# Designing a nanobody against a clostridial mRNA interferase

Target, an mRNA interferase from Clostridia: MAGRIYRGDLYYVDLEPVVGSEQGGLRPALIIQNNIGNFYSPTVIVAALSGRIETKAKMPTHHLIKANGRLEDDSLVLLEQIRTVDKSRLHEFAGHLNESDMLDVDKCLAISIALDKLYSSR

Starting nanobody, numbered sequentially: QVQLQESGGGLVQPGGSLRLSCSASGSFSKIKFAGWYRQALGKQRELVANILRRGRTYYIDSVKGRFTISRDNAKNMVYLQMNSLKPEDTAVYFCNAYLWGRSSSEEERHYWGQGTQVTVSS

Co-folded model of the target and the binder:
Amino acid sequence: MAGRIYRGDLYYVDLEPVVGSEQGGLRPALIIQNNIGNFYSPTVIVAALSGRIETKAKMPTHHLIKANGRLEDDSLVLLEQIRTVDKSRLHEFAGHLNESDMLDVDKCLAISIALDKLYSSR
Amino acid sequence: QVQLQESGGGLVQPGGSLRLSCSASGSFSKIKFAGWYRQALGKQRELVANILRRGRTYYIDSVKGRFTISRDNAKNMVYLQMNSLKPEDTAVYFCNAYLWGRSSSEEERHYWGQGTQVTVSS
């Protein structure tokens, strides 16, 4: 069996076609779906990455991650730009985020989908 | 801004070879990755091969071992060497490039050429 897809994995993903302000084309993205879904569903949920790390306003739904060799550049994970994609859209593996990064991603995702009150009680 | 122009398409017999070229206007160093998509008559456009800024490559399984992608950053060129061509490789081949920004004033988007026809038939 081909390698499994895990939450926290980075892939280059083909996000065409898109509409409006959606980010399209081949882009690096982060797997944010839970691992039961990752193992058993034909689809995964991804958050897009951007190179615009020198923005003048920091969004609470963005998390900065460092380059890792396969991911060539420091990048922002955009937890407001999430999408369900078929696994066939996943191309080159680009690394895996550490636990500390994923804790921050979780907070950004919660803010993005209005679940942040659950995190504020902790 | 980037403009892309393909060349090198044509008619070739099965088993033959072609070399596609894609020239880019503008700064090629800002292009995070470049590649080739193809679209056969009546089908959706599909990724064929991709090359990252630092030279890492990706190929779909049906062309692996037969096609080689390369880039020459000094000449602002991307190439696709296609060997052992088969009738199923018949398609319009599109050059694609993804611009990767660092600041909020920089565009992050895909650019596409007009395409070049490759026909493999006896």

All structures and binding effects here are computed, not measured.

## The CDR2 and CDR3 loops

Design 1. Binder Leu52 packs on target Tyr12 and Glu72, Ser103 grazes the target, and Glu108 bonds to target Ser50, Gly51 and Arg52. What is the predicted effect of Leu52→Phe, Ser103→Asn and Glu108→Arg?

Result: Negative, strongly, with no reliable pose. Placing a positive charge beside target Arg52 is one plausible cause. The starting nanobody remains the template, the best design so far, on which mutations are made.

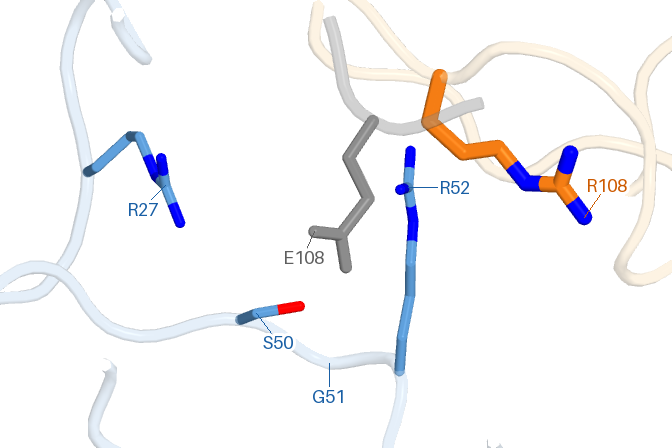
Glu108→Arg, overlaid on the template's pose near target Ser50 and Arg52, with the old side chain gray, the new orange and the target blue. These views use one predicted model apiece and draw its polar contacts as dashes; the text follows the consensus of the predictions, so the two can differ.

Design 2. Binder Arg54 contacts target Glu72, while Trp100 lies across target Pro28, Leu49, Ser50, Gly51 and Asp73. Keep, cut or indifferent: Arg54→Gln with Trp100→Leu?

Result: Cut; predicted binding is far worse. No dependable pose emerges, perhaps because leucine cannot cover tryptophan's broad footprint.

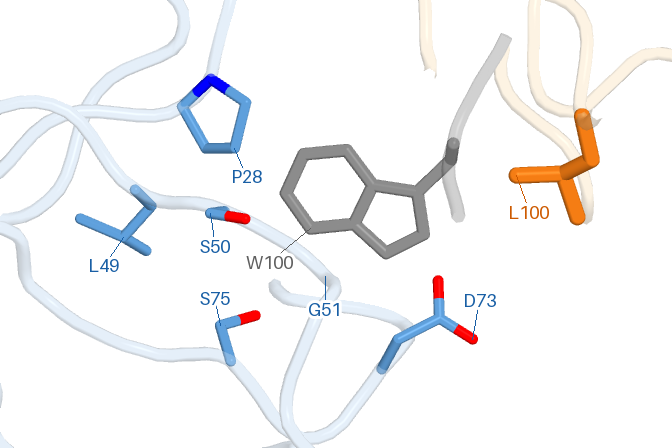
Trp100→Leu, overlaid on the template's pose near target Pro28, Leu49 and Asp73.

Design 3. Binder Tyr98 rests against target Arg27. Does Tyr98→Leu gain or lose predicted affinity?

Result: It loses affinity. Leucine still packs on Arg27, which gains a salt bridge to binder Glu108, so the contacts do not explain the loss.

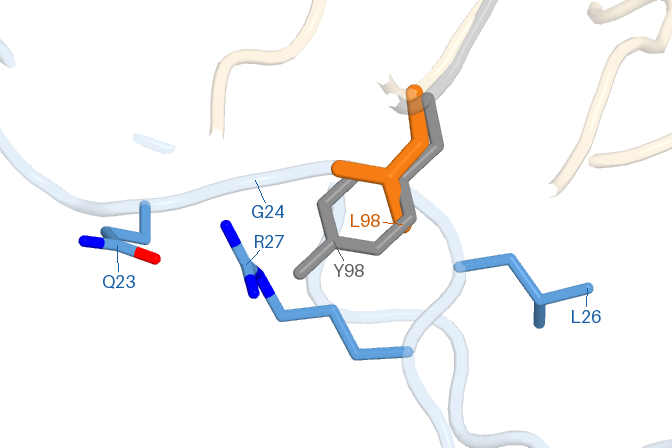
Tyr98→Leu beside target Leu26 and Arg27.

Design 4. Binder Tyr58 hydrogen-bonds to target His91, while Leu52 and Trp100 pack as before. How do Leu52→Ile, Tyr58→Phe and Trp100→Arg affect predicted binding?

Result: Negatively. Ile52 keeps target Tyr12 but loses Glu72, and Phe58 lacks the hydroxyl that bonded to His91. Arg100 gives up tryptophan's packing and sits near target Arg52, which probably repels it.

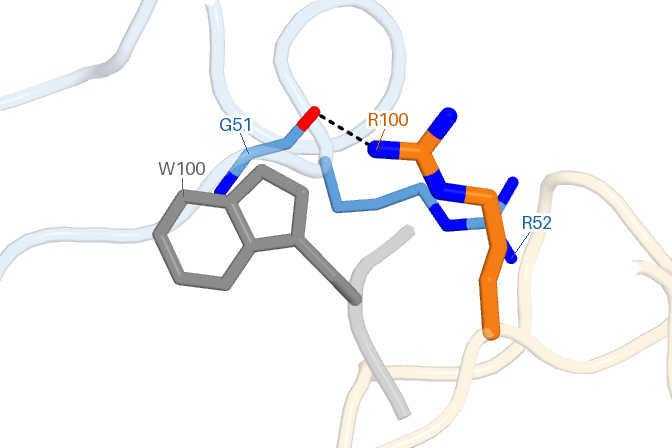
Trp100→Arg near target Gly51 and Arg52, with the template overlaid on the new pose.

## Around target Leu26 and the neighboring loops

Design 5. Binder Phe33 packs on target Tyr12 and Leu26, Tyr58 on His91, and His110 along Gly24 to Leu26. What is the call on Phe33→Ile, Tyr58→Ile and His110→Asn?

Result: Keep; predicted binding improves, and this becomes the template. Ile33 preserves the packing, Asn110 retains a bond to the target's Gly24 backbone, and Ile58 reaches target Tyr12, Leu26, His91 and Glu92. That wider nonpolar contact may help, though no mutation is tested alone.

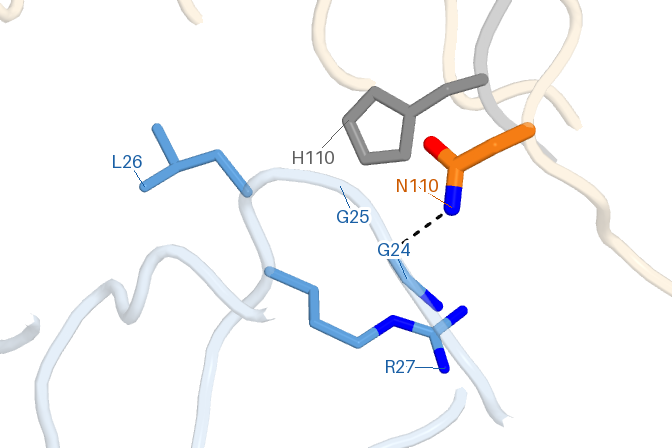
His110→Asn beside target Gly24, Gly25 and Leu26.

Design 6. Binder Arg56 sits near target Arg70 and bonds to the Phe93 backbone, while Asn110 bonds to target Gly24. Is affinity expected to rise or fall with Arg56→Ile and Asn110→Glu?

Result: It falls sharply, and the pose is uncertain. Isoleucine cannot donate a side-chain hydrogen bond, and glutamate may be unwelcome near target Glu16.

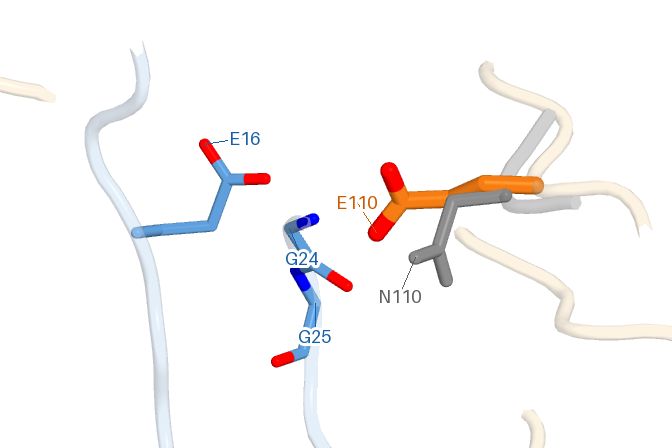
Asn110→Glu near target Glu16, Gly24 and Gly25.

Design 7. Binder Thr57 brushes target Glu92, Glu106 has a backbone bond with target Arg52, and Glu108 holds target Ser50 and Gly51. What is the modelled effect of Thr57→Ile, Glu106→Ala and Glu108→Gly?

Result: Negative. Ile57 stays peripheral, Ala106 makes no lasting contact, and Gly108 only skims target Arg27. Binder Glu107 takes over the Ser50 bond, apparently without making up for the lost side chains.

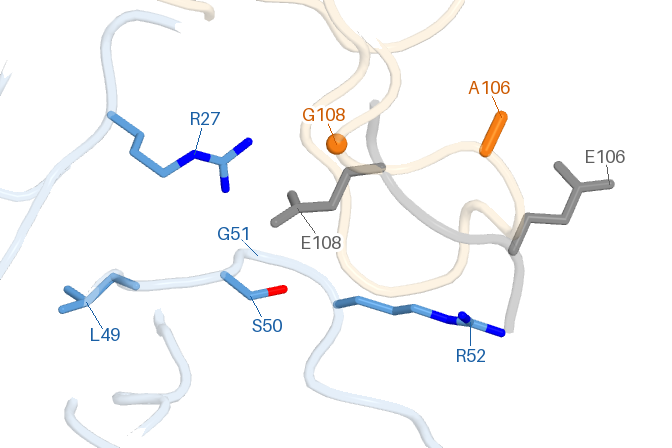
Glu108→Gly and Glu106→Ala near target Arg27, Ser50 and Arg52.

Design 8. Binder Arg54 bonds through its backbone to target Glu72, Arg56 to target Phe93, and Ser104 to target Glu54. Keep, cut or indifferent: Arg54→Asn, Arg56→Asn and Ser104→Gln?

Result: Indifferent; predicted binding is about flat, and the template stays. Asn54 preserves the backbone bond, and Gln104 finds the backbone of target Arg52. Asn56 loses the Phe93 bond but also removes a positive charge near target Arg70, so the effects may cancel.

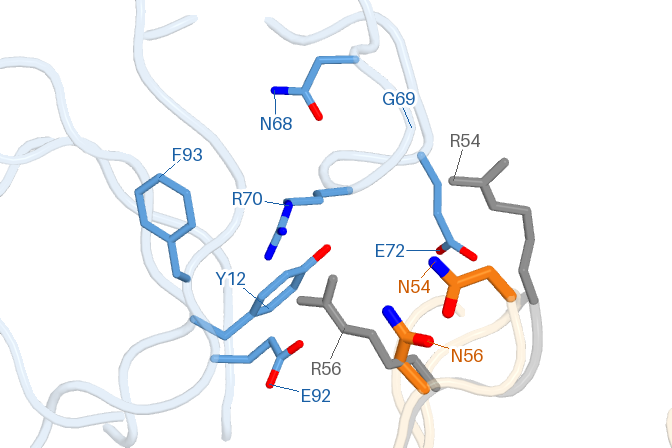
Arg54→Asn and Arg56→Asn near target Arg70, Glu72, Glu92 and Phe93.

Design 9. Binder Lys30 has no stable target contact, and Asn50 packs on target Leu26. Do Lys30→Ser and Asn50→Gly gain or lose predicted affinity?

Result: They gain affinity and enter the template. Ser30 also makes no steady contact, Gly50 hardly meets Leu26, and binder Glu107 gains a salt bridge to target Arg52. Removing a polar group beside Leu26 may help, but the contacts offer no clear explanation.

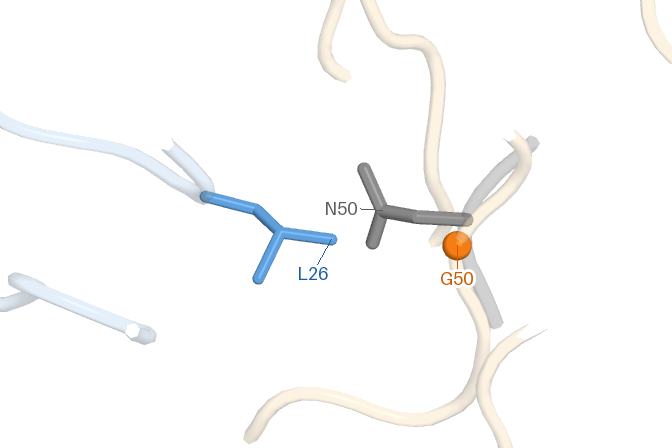
Asn50→Gly beside target Leu26.

Design 10. Binder Arg53 engages target Glu72 and Asp73, Ile58 packs on target Leu26, His91 and Glu92, and Asn110 bonds to target Gly24. What do Arg53→Asp, Ile58→Lys and Asn110→Ser do to predicted binding?

Result: The effect is strongly negative. Lys58 pairs with target Glu92 and Ser110 bonds to target Glu16, but Asp53 loses contact, and neighboring CDR2 hydrogen bonds disappear. An acid facing two target acids is the likeliest problem.

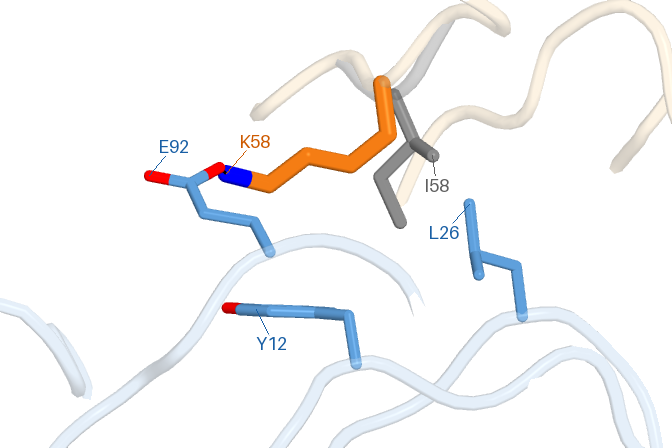
Ile58→Lys near target Tyr12, Leu26 and Glu92, with the template overlaid on the new pose.

Design 11. Binder Ile58 and Asn110 make those same contacts. Keep or cut Ile58→Tyr and Asn110→His, which restore the starting residues?

Result: Cut; predicted binding is far worse. Tyr58 touches target His91 and Glu92 but misses Leu26, and His110 packs on Gly24 without the hydrogen bond. This suggests that at least one of these positions contributed to design 5.

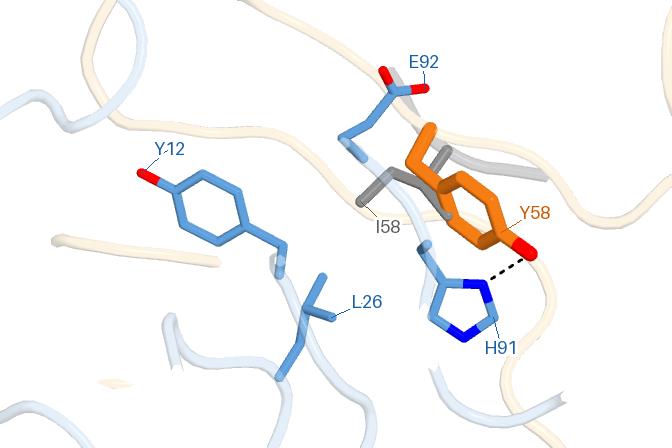
Ile58→Tyr near target Leu26, His91 and Glu92.

## Around target Arg27, Ser50 and Glu72

Design 12. Binder Tyr98 now both packs on and hydrogen-bonds to target Arg27. Does Tyr98→Leu gain or lose predicted affinity on this template?

Result: It gains affinity and is carried forward. Leu98 keeps only the packing, and binder Glu107 loses its salt bridge, so the contacts leave the gain unexplained. The same mutation hurt in design 3, so its value appears to depend on the surrounding residues.

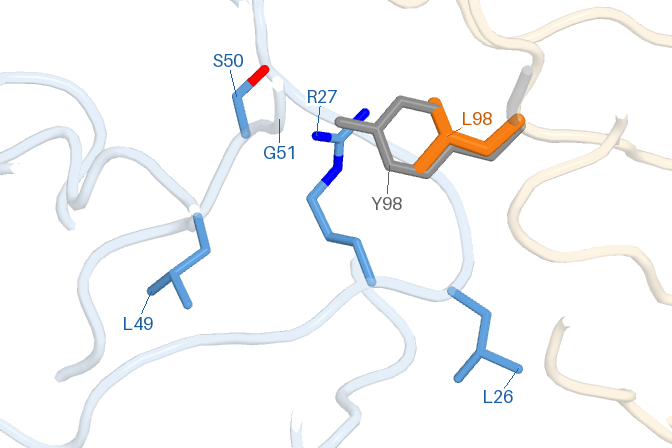
Tyr98→Leu near target Leu26, Arg27 and Leu49.

Design 13. Binder Ile58 spans target Tyr12, Leu26, His91 and Glu92. Glu108 now pairs with target Arg27 while holding Ser50 and Gly51, and Asn110 only grazes the target. What is the computed effect of Ile58→Thr, Glu108→Asn and Asn110→Thr?

Result: Negative. Thr58 bonds to His91 but leaves Tyr12 and Leu26, while Thr110 remains marginal. Asn108 keeps the Ser50 bond but loses Arg27 and Gly51. Both the lost packing and the lost charge probably matter.

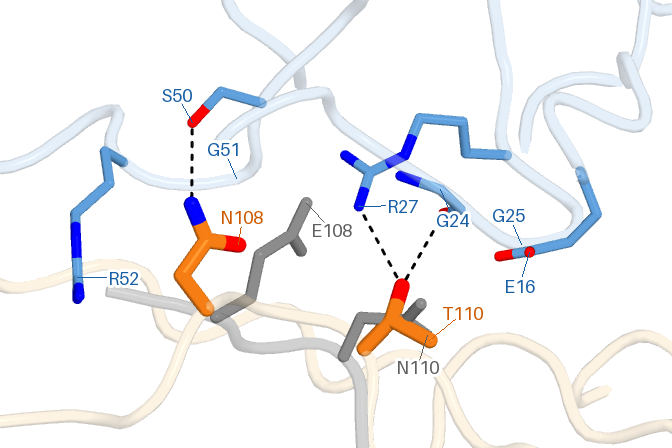
Glu108→Asn and Asn110→Thr near target Gly24, Arg27 and Ser50.

Design 14. Binder Ile33 and Leu52 both touch target Tyr12, and Glu108 links target Arg27, Ser50 and Gly51. What is the call on Ile33→Phe, Leu52→Gly and Glu108→Asp?

Result: Cut; predicted binding is far worse. Phe33 trades target Leu26 for Pro28, and Gly52 abandons Tyr12. Asp108 keeps only the Ser50 bond, suggesting that charge is insufficient without glutamate's reach.

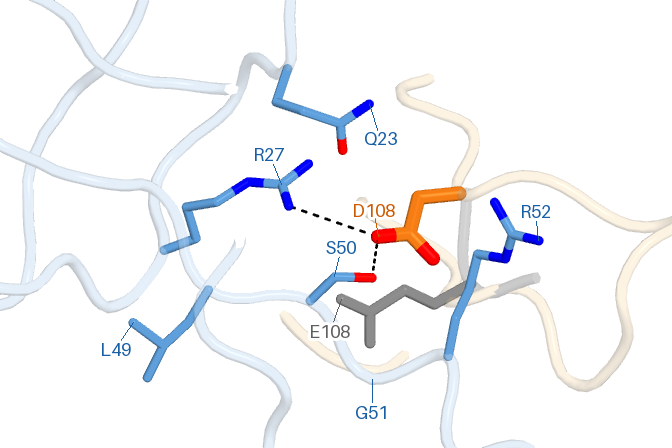
Glu108→Asp near target Arg27, Ser50 and Gly51.

Design 15. Binder Leu52 packs on target Tyr12 and Glu72, Leu98 on target Arg27, and Ser105 brushes target Glu54. Is affinity expected to rise or fall with Leu52→His, Leu98→Ser and Ser105→Lys?

Result: It falls. His52 bonds to target Asp73 but leaves Tyr12, and binder Arg53 and Arg54 lose their hydrogen bonds to Glu72. Neither Ser98 nor Lys105 holds a contact. One new polar bond seems poor compensation.

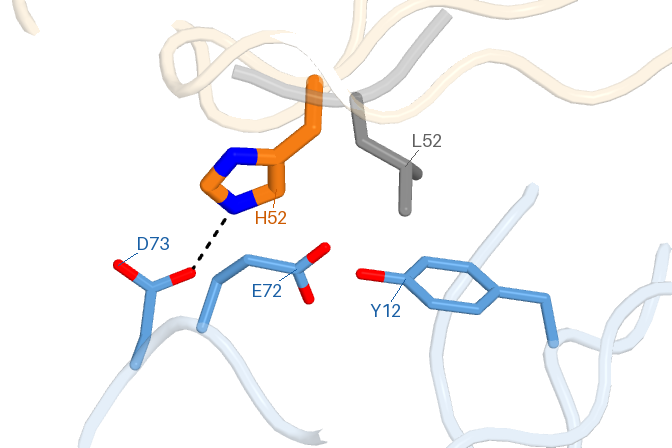
Leu52→His near target Tyr12, Glu72 and Asp73.

Design 16. Binder Arg56 pairs with target Glu92 and bonds to the Arg70 and Phe93 backbones, while Ile58 and Leu98 pack as before. How do Arg56→Gln, Ile58→Leu and Leu98→Met affect predicted binding?

Result: Negatively. Leu58 keeps all of isoleucine's partners, but Gln56 and Met98 make only glancing contact, making them the likelier causes.

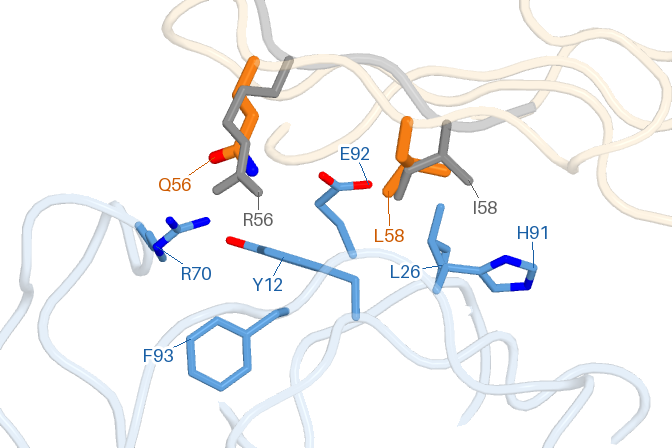
Ile58→Leu and Arg56→Gln near target Tyr12, Arg70, Glu92 and Phe93.

## What the target favors

Design 12 is the best overall, with a confidently modelled interface and far better predicted binding than the start. It carries Lys30→Ser, Phe33→Ile, Asn50→Gly, Tyr58→Ile, Tyr98→Leu and His110→Asn.

Final sequence: QVQLQESGGGLVQPGGSLRLSCSASGSFSSIKIAGWYRQALGKQRELVAGILRRGRTIYIDSVKGRFTISRDNAKNMVYLQMNSLKPEDTAVYFCNALLWGRSSSEEERNYWGQGTQVTVSS

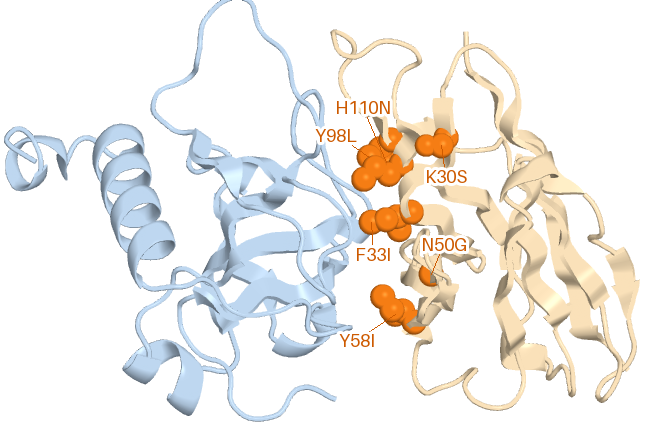
The final complex, with the target pale blue, the binder pale orange and mutated side chains as orange spheres.

Because most mutations come in groups, preferences at single positions are inferences. The predictions favor aliphatic side chains around target Tyr12 and Leu26, supplied by binder Ile33, Leu52 and Ile58. They favor Arg53 facing target Glu72 and Asp73, and Arg56 reaching Glu92, although a design with asparagine at 54 and 56 holds level. Framework Tyr37 and Leu47, never varied, contact target Asp14.

In CDR3, the predictions favor broad Trp100 against target Gly51, Arg52 and Asp73, and glutamate's length and charge at 108 for target Arg27, Ser50 and Gly51. Leucine suits position 98 only in the later template, and Asn110 is retained despite little final contact.

They disfavor designs that place a positive charge at binder 100 or 108, put an acid at 53 or 110, shorten Glu108, or trade packing on target Tyr12 for a polar bond.